Reading substitutions in a minibinder against CyaY

The target is the iron-sulfur cluster assembly protein CyaY from Neisseriaceae.

Target sequence: MMTESEFLQHSDRLFAHIEDKIDEAGLDFDCRLAGNVLTIEADDGTQIIVNRHTPNQELWIAAKSGGYHFSHQNGAWLATRDGSEFFAVLNQALSAAAGETAEIPPFSG

Starting binder sequence: SPEEEEQIELQDQLNYARVLFQNALNTAVKLQKRTGRKVPLKDFSKKLDKYIAHNIKPKFVAEAKAVQAEYVAKLKKAQ

The two are predicted to dock like this:
């Protein structure tokens, strides 16, 4: 189990990775980070929200297609509901919002 | 069952709407503190209308509008 400081540092690097890789891939999304909330917005106003919830040490993805909560297990962020990997879910949301394949590489620390 | 799946979908959509509306509310409250001016409730409501139009499945718009009313009231209370 990570300390709160370790969780915040790891999730900060994860958020930065997401922003950097969206930019590197030239994907047409605008990223905004405010505190615990990373907002990824497509041209048409569709939003993908990535939250961190520090008390539970969870990450959340909220998108039109559904909501997922992730805990850190054995070096990976896995959905508590079905074990889906964080970047697999995020890439599905990005692709749905873009209307075409839009993917970024995973972050492992 | 199909009825259970639709209720899960509705709850997911309403949770999503609440996240969108809370982010907008937080932004409005911060702007009020920074400027000393009230954000007009009409402008805030129009912003949430756009969020619903772009992000919420058409069959759940009525439910999302009920949630919107809660957030307009929250901004009014913060003024």

All structures and binding effects described here are predicted by computation, and none has been measured in a laboratory.

What happens when the binder's first helix receives Tyr16Leu? The substitution is expected to reduce affinity, so the starting design remains the incumbent, the best design so far and the basis of the next trial. Tyr16 hydrogen-bonds to the backbone of target Gln47 and lies against Ala62, Ala63 and Lys64. The variant cannot be placed reliably on CyaY, plausibly because leucine has neither the ring's reach nor its hydroxyl.

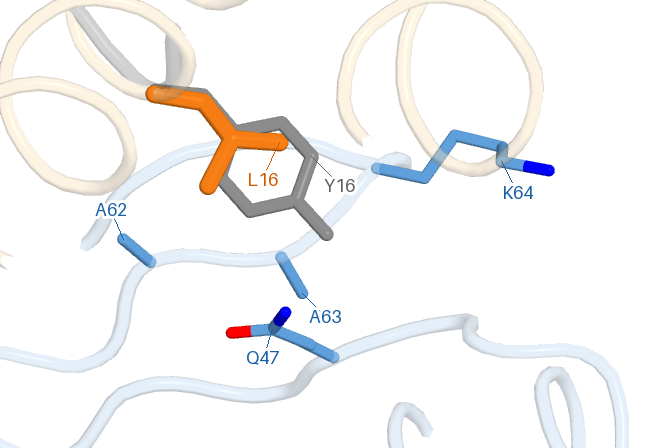
Tyr16Leu is overlaid on the earlier pose, with the old side chain gray, the new one orange and target Gln47, Ala62, Ala63 and Lys64 blue. Dashes in these pictures mark polar contacts in a single prediction; the text goes by what most predictions agree on, which may be fewer bonds.

How does His54Lys, in the second helix, fare? It is expected to enhance affinity and becomes the incumbent. Histidine rests against target Asp44 and Gly45 and hydrogen-bonds to the Asp44 backbone. Lysine lies along Asp44 and Thr46, forms a salt bridge with Asp44 and keeps the hydrogen bond from its own backbone to target Lys64.

Elsewhere, binder Asp12 trades contact with target Gly66 for a salt bridge to Arg81, Tyr16 reaches target Ile49, and Asn23 gains a hydrogen bond to target Thr39. A flexible chain in place of the ring may let the whole binder settle more comfortably.

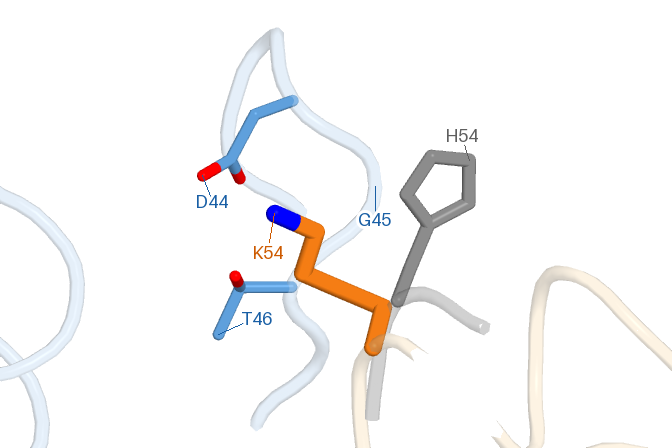
His54Lys is shown with target Asp44, Gly45 and Thr46.

What does Leu20Ile/Asn23Ser do to the first helix? The pair is expected to reduce affinity sharply, leaving no dependable binding arrangement. In the incumbent, Leu20 leans on target Gln47 and Asn23 bonds to target Thr39. Isoleucine branches closer to the backbone and serine is shorter, so either could spoil the fit against these strands.

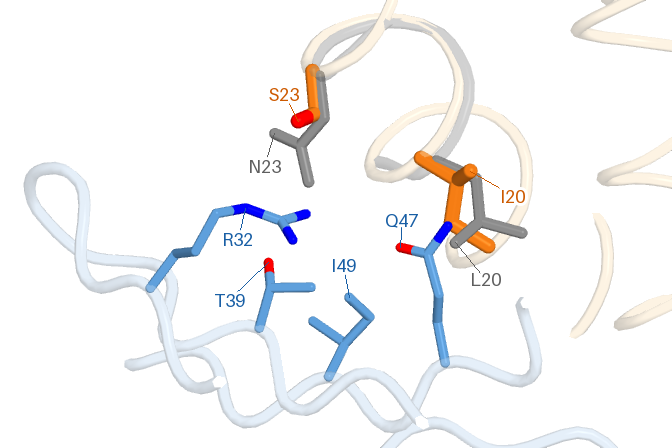
Leu20Ile/Asn23Ser is overlaid on the earlier pose beside target Arg32, Thr39, Gln47 and Ile49.

And Asn55Glu, in the second helix? A large reduction in affinity is expected, and the binder's placement becomes uncertain. Asn55 hydrogen-bonds to the backbone of target Gly45 and Gln47. Its amide can both donate and accept hydrogen bonds, whereas the longer, charged glutamate only accepts, which probably suits this backbone poorly.

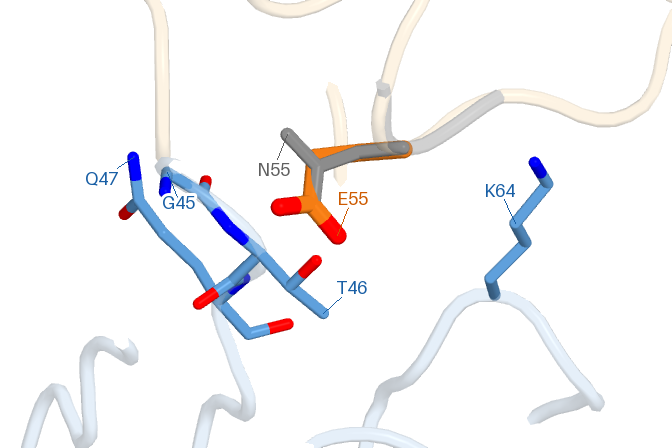
Asn55Glu is overlaid on the earlier pose near target Gly45, Thr46, Gln47 and Lys64.

What follows from changing both helices with Tyr16Arg/Lys54Ile? This trial is expected to reduce affinity greatly and yields no trustworthy complex. It removes the ring lying against target Ile49 and Ala62 through Lys64, along with the charge paired with target Asp44. Arginine may sit badly on that largely nonpolar patch, though its effect cannot be separated from isoleucine's.

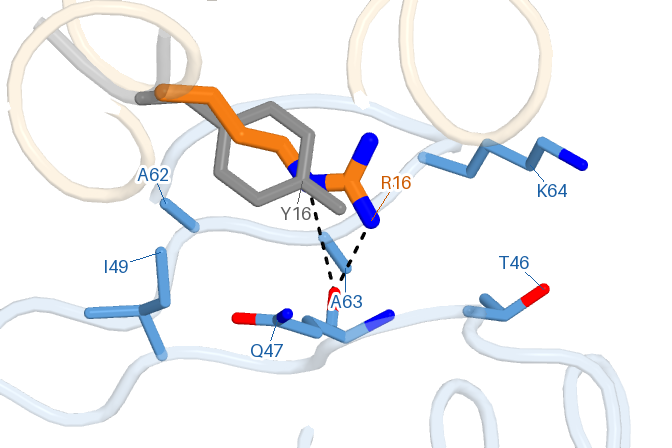
Tyr16Arg is shown with target Thr46, Gln47, Ile49 and Ala62 through Lys64.

Where does Tyr51Asn/Ile56Glu, in the second helix and the following loop, lead? Expected affinity falls steeply, with no clear binding position. Tyr51 only grazes target Gln47, as Ile56 does target Lys64, so the contacts do not explain a loss this large.

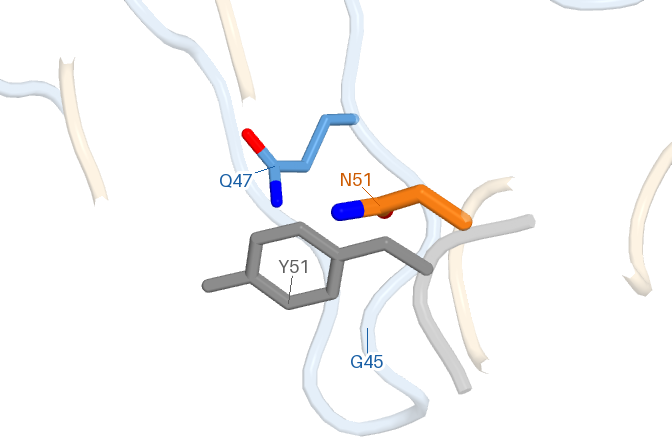
Tyr51Asn is overlaid on the earlier pose near target Gly45 and Gln47.

What about Lys54Leu? Affinity is expected to stay about the same, and the incumbent keeps its lysine. Leucine rests on target Gly45 and preserves the backbone hydrogen bond to target Lys64. The salt bridges to target Asp44 and Arg81 disappear, as does the bond from binder Asn55 to Gly45. This suggests that the advantage of lysine over histidine need not come from charge.

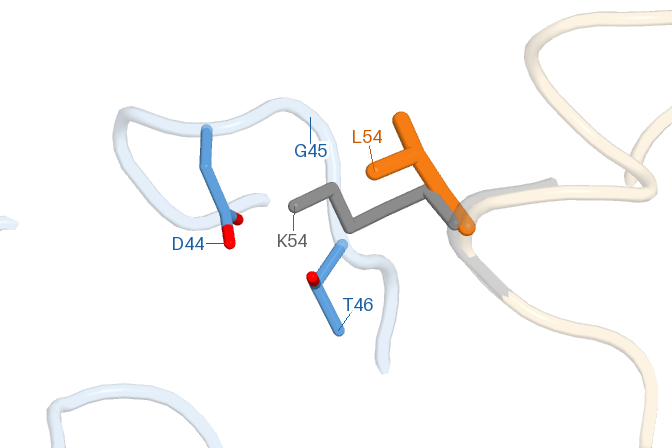
Lys54Leu is shown with target Asp44, Gly45 and Thr46.

How does the design respond to Asp12Asn/Asn15Arg in the first helix? Together they are expected to reduce affinity severely, and no reliable placement emerges. Asp12 touches target Gly67 and pairs with Arg81, while Asn15 brushes target Trp60. Removing a negative charge and adding a bulky positive one may be unfavorable near Arg81, but neither substitution can be singled out.

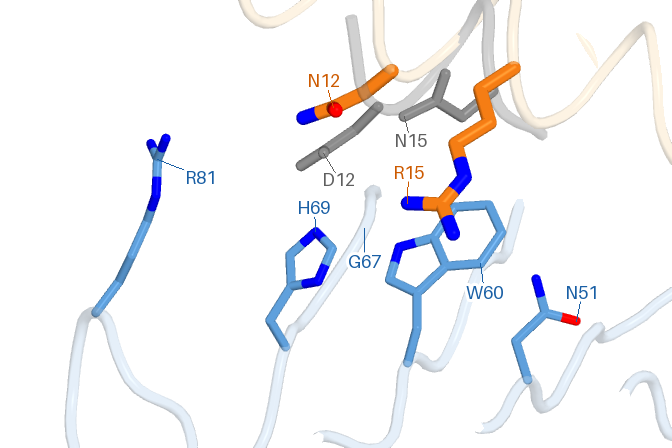
Asp12Asn/Asn15Arg is shown with target Asn51, Trp60, Gly67, His69 and Arg81.

What does Asp12Tyr do alone? It is expected to reduce affinity greatly, leaving the complex poorly defined. Tyrosine cannot form the salt bridge to target Arg81, but Lys54Leu loses that bridge at little predicted cost. A likelier cause is a large ring crowding the spot where aspartate meets target Gly67.

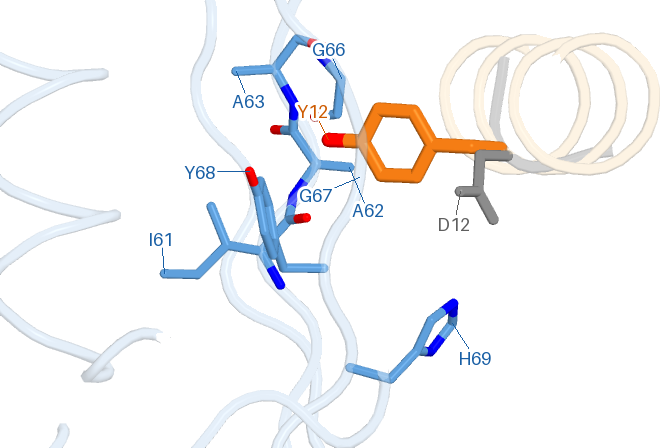
Asp12Tyr is overlaid on the earlier pose beside target Ile61 through Ala63 and Gly66 through His69.

What comes of Tyr51Ile? This substitution is expected to enhance affinity, and it joins Lys54 in the incumbent. Like tyrosine, isoleucine only skims target Gln47, and binder Lys54 loses its backbone hydrogen bond to target Lys64. The contacts leave the gain unexplained.

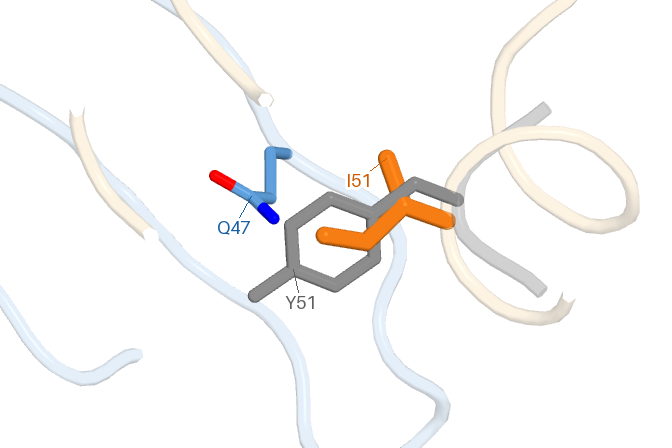
Tyr51Ile is shown with target Gln47.

How does Val19Trp/Lys57Thr compare? A steep reduction in affinity is expected, without a credible bound arrangement. Val19, in the first helix, sits against target Ile49, and the loop residue Lys57 lies along target Lys64. Tryptophan may be too large for the former contact, or threonine too short for the latter.

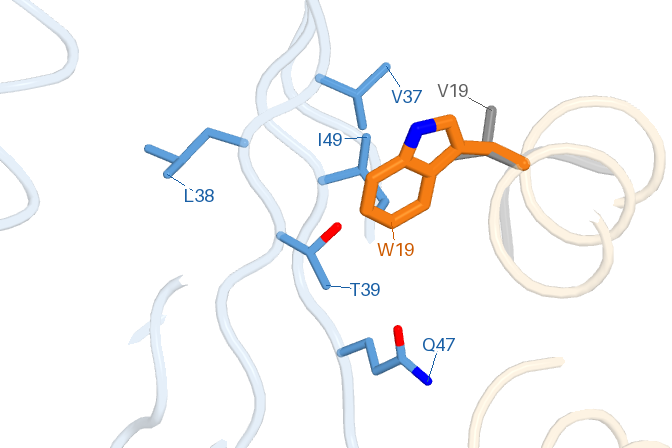
Val19Trp is overlaid on the earlier pose near target Val37, Leu38, Thr39, Gln47 and Ile49.

What is the effect of Leu20Ser/Lys57Gln? The pair is expected to reduce affinity strongly, and the binder's position is left unresolved. Leu20 now covers target Gln47 and Ile49, which a small polar serine would probably do poorly. Glutamine also alters the side chain beside target Lys64, so the loss may be shared.

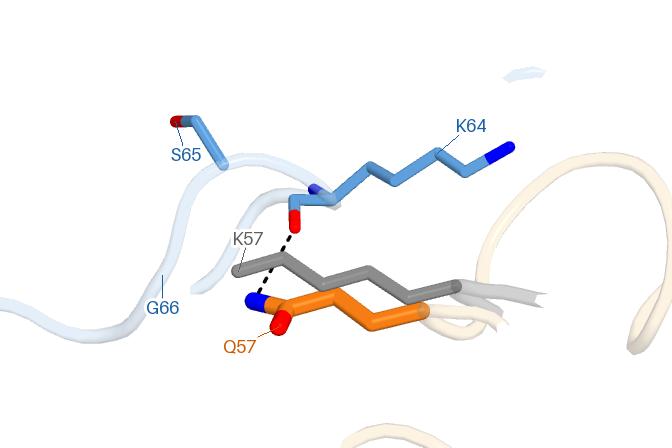
Lys57Gln is shown with target Lys64, Ser65 and Gly66.

What if the substitution is Asn55Thr? It is expected to reduce affinity sharply, with no convincing placement. Threonine is polar, but its short, branched side chain probably cannot reproduce the amide's bonds to the backbone of target Gly45 and Gln47. Taken with the glutamate trial, this suggests a need for asparagine's particular geometry.

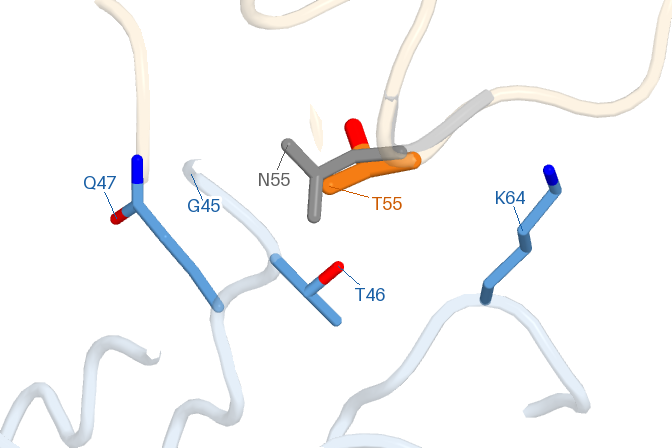
Asn55Thr is overlaid on the earlier pose near target Gly45, Thr46, Gln47 and Lys64.

How do the neighboring substitutions Val19Met/Leu20Phe fare? Much lower affinity is expected, and the modelled complex is unreliable. Both original residues touch target Ile49, and Leu20 also meets target Gln47. The replacements are still hydrophobic but larger, so at least one may overfill the space between helix and sheet.

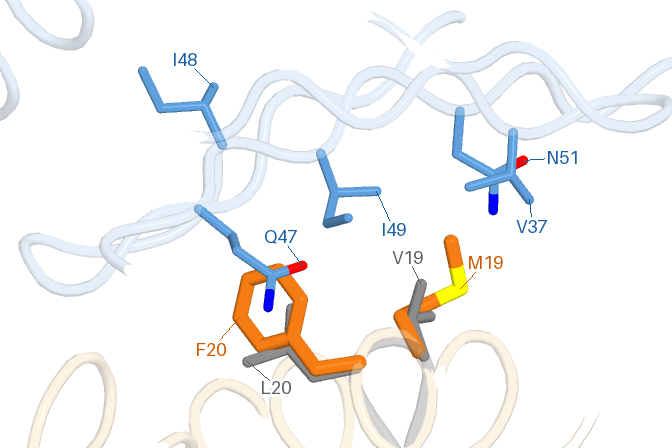
Val19Met/Leu20Phe is overlaid on the earlier pose beside target Val37, Gln47, Ile48, Ile49 and Asn51.

And Val19Ile by itself? It is expected to leave affinity essentially unchanged, so the incumbent retains valine. Isoleucine maintains the contact with target Ile49, while binder Asp12 picks up contact with target Gly67. There seems to be room for an extra carbon on a similarly branched side chain, but no reward for it.

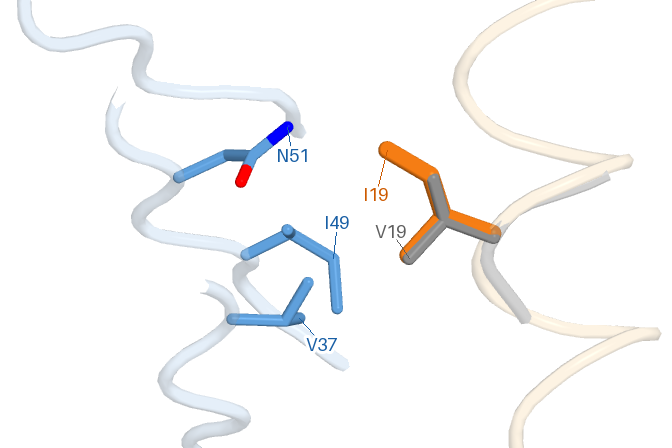
Val19Ile is shown with target Val37, Ile49 and Asn51.

What does Asn23Val bring? It is expected to reduce affinity greatly. The hydrogen bond to target Thr39 gives way to glancing contacts with Val37, Thr39 and Ile49. Binder Tyr16 loses target Ile49, Lys54 loses its salt bridge, and Lys57 leaves target Lys64. New contacts from Val19 to target Ala62 and Asn55 to target Thr46, plus a restored backbone bond from Lys54 to Lys64, apparently do not compensate. Asn23 may help set how the whole binder sits.

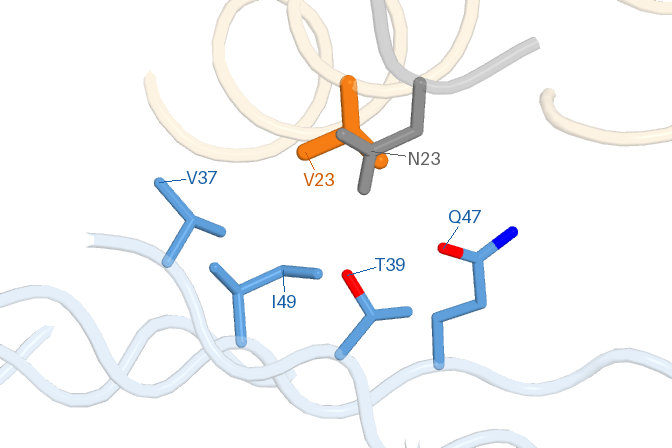
Asn23Val is shown with target Val37, Thr39, Gln47 and Ile49.

Where does Thr27Asp/Ile51Val take the design? The pair is expected to enhance affinity, and both substitutions enter the incumbent. Thr27, in the first helix, has no lasting contact with CyaY, whereas aspartate forms a salt bridge with target Arg32. Valine gives up isoleucine's faint touch on target Gln47. The new charge pair is a plausible source of the gain, but no variant isolates it.

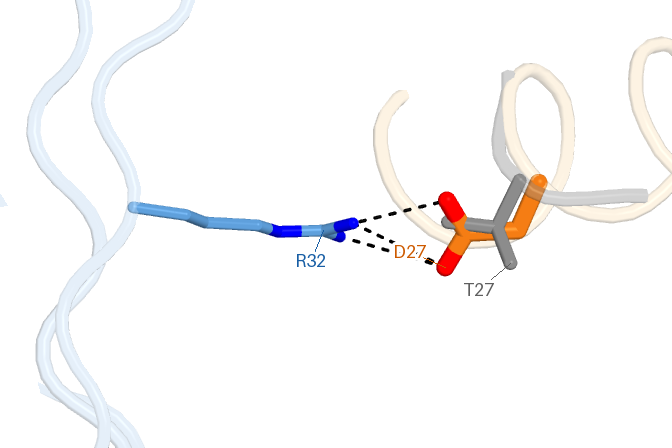
Thr27Asp is shown with target Arg32.

What results from Tyr16Gln/Val19Phe? Expected affinity drops far below the incumbent's, and no dependable complex is predicted. Glutamine lacks the ring that lies across target Ile49 and Ala62 through Lys64, and may not reach the Gln47 backbone. Phenylalanine adds bulk where Val19 meets target Ile49 and Trp60. Either could be responsible.

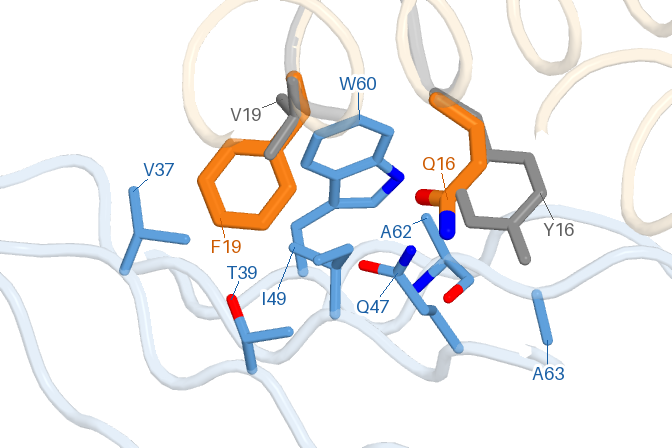
Tyr16Gln/Val19Phe is overlaid on the earlier pose near target residues including Gln47, Ile49, Trp60, Ala62 and Ala63.

How does Asn23Gln turn out? It is expected to reduce affinity sharply. Glutamine hydrogen-bonds to target Thr39 just as asparagine does, so the contacts do not account for the loss. Its extra length may impose a less favorable geometry, and keeping the bond is evidently not enough.

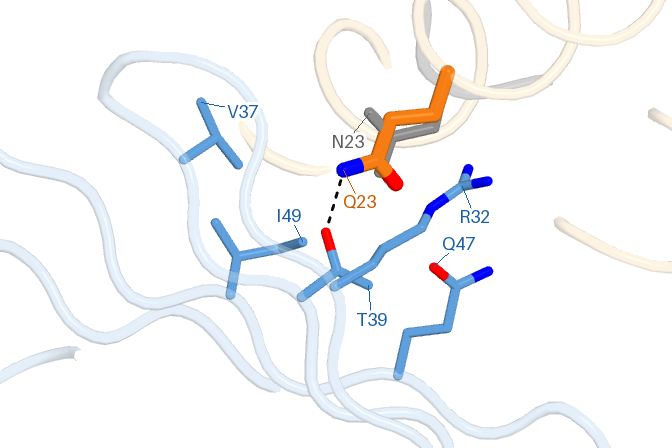
Asn23Gln is shown with target Arg32, Val37, Thr39, Gln47 and Ile49.

The best design of the series carries Thr27Asp/Tyr51Val/His54Lys relative to the start. Its interface is predicted with confidence, and its expected affinity is far higher than the starting design's.

Final binder sequence: SPEEEEQIELQDQLNYARVLFQNALNDAVKLQKRTGRKVPLKDFSKKLDKVIAKNIKPKFVAEAKAVQAEYVAKLKKAQ

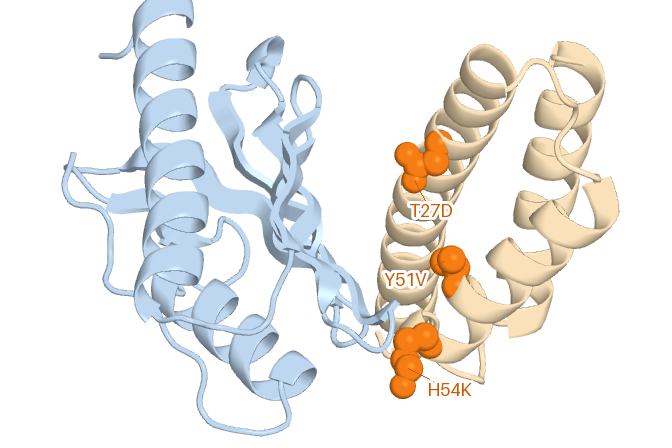
The final complex is shown with CyaY pale blue, the binder pale orange and the side chains changed by Thr27Asp/Tyr51Val/His54Lys as orange spheres.

The predictions favor a binder that combines closely fitted nonpolar side chains with hydrogen bonds to CyaY's backbone. On the first helix, that means tyrosine at 16 to bond to target Gln47 and cover the patch around Ala62, valine or isoleucine at 19, and leucine at 20 against target Ile49. Asparagine is preferred at 23, facing target Thr39, and at 55, facing the backbone of target Gly45 and Gln47. Binder Gln13 and Lys57 add contacts at target Lys64, and Asn15 meets target Trp60.

Around this core, the favored design has aspartate at 27 opposite target Arg32, a small aliphatic residue at 51, and lysine at 54, where leucine does about as well. The predictions argue against replacing Tyr16 or either of those asparagines, even with another polar residue, and against swapping Asp12 for a large ring. More tentatively, since the evidence comes from paired substitutions, they discourage bulky side chains at 19 and 20 and the loss of Leu20, Ile56 or Lys57.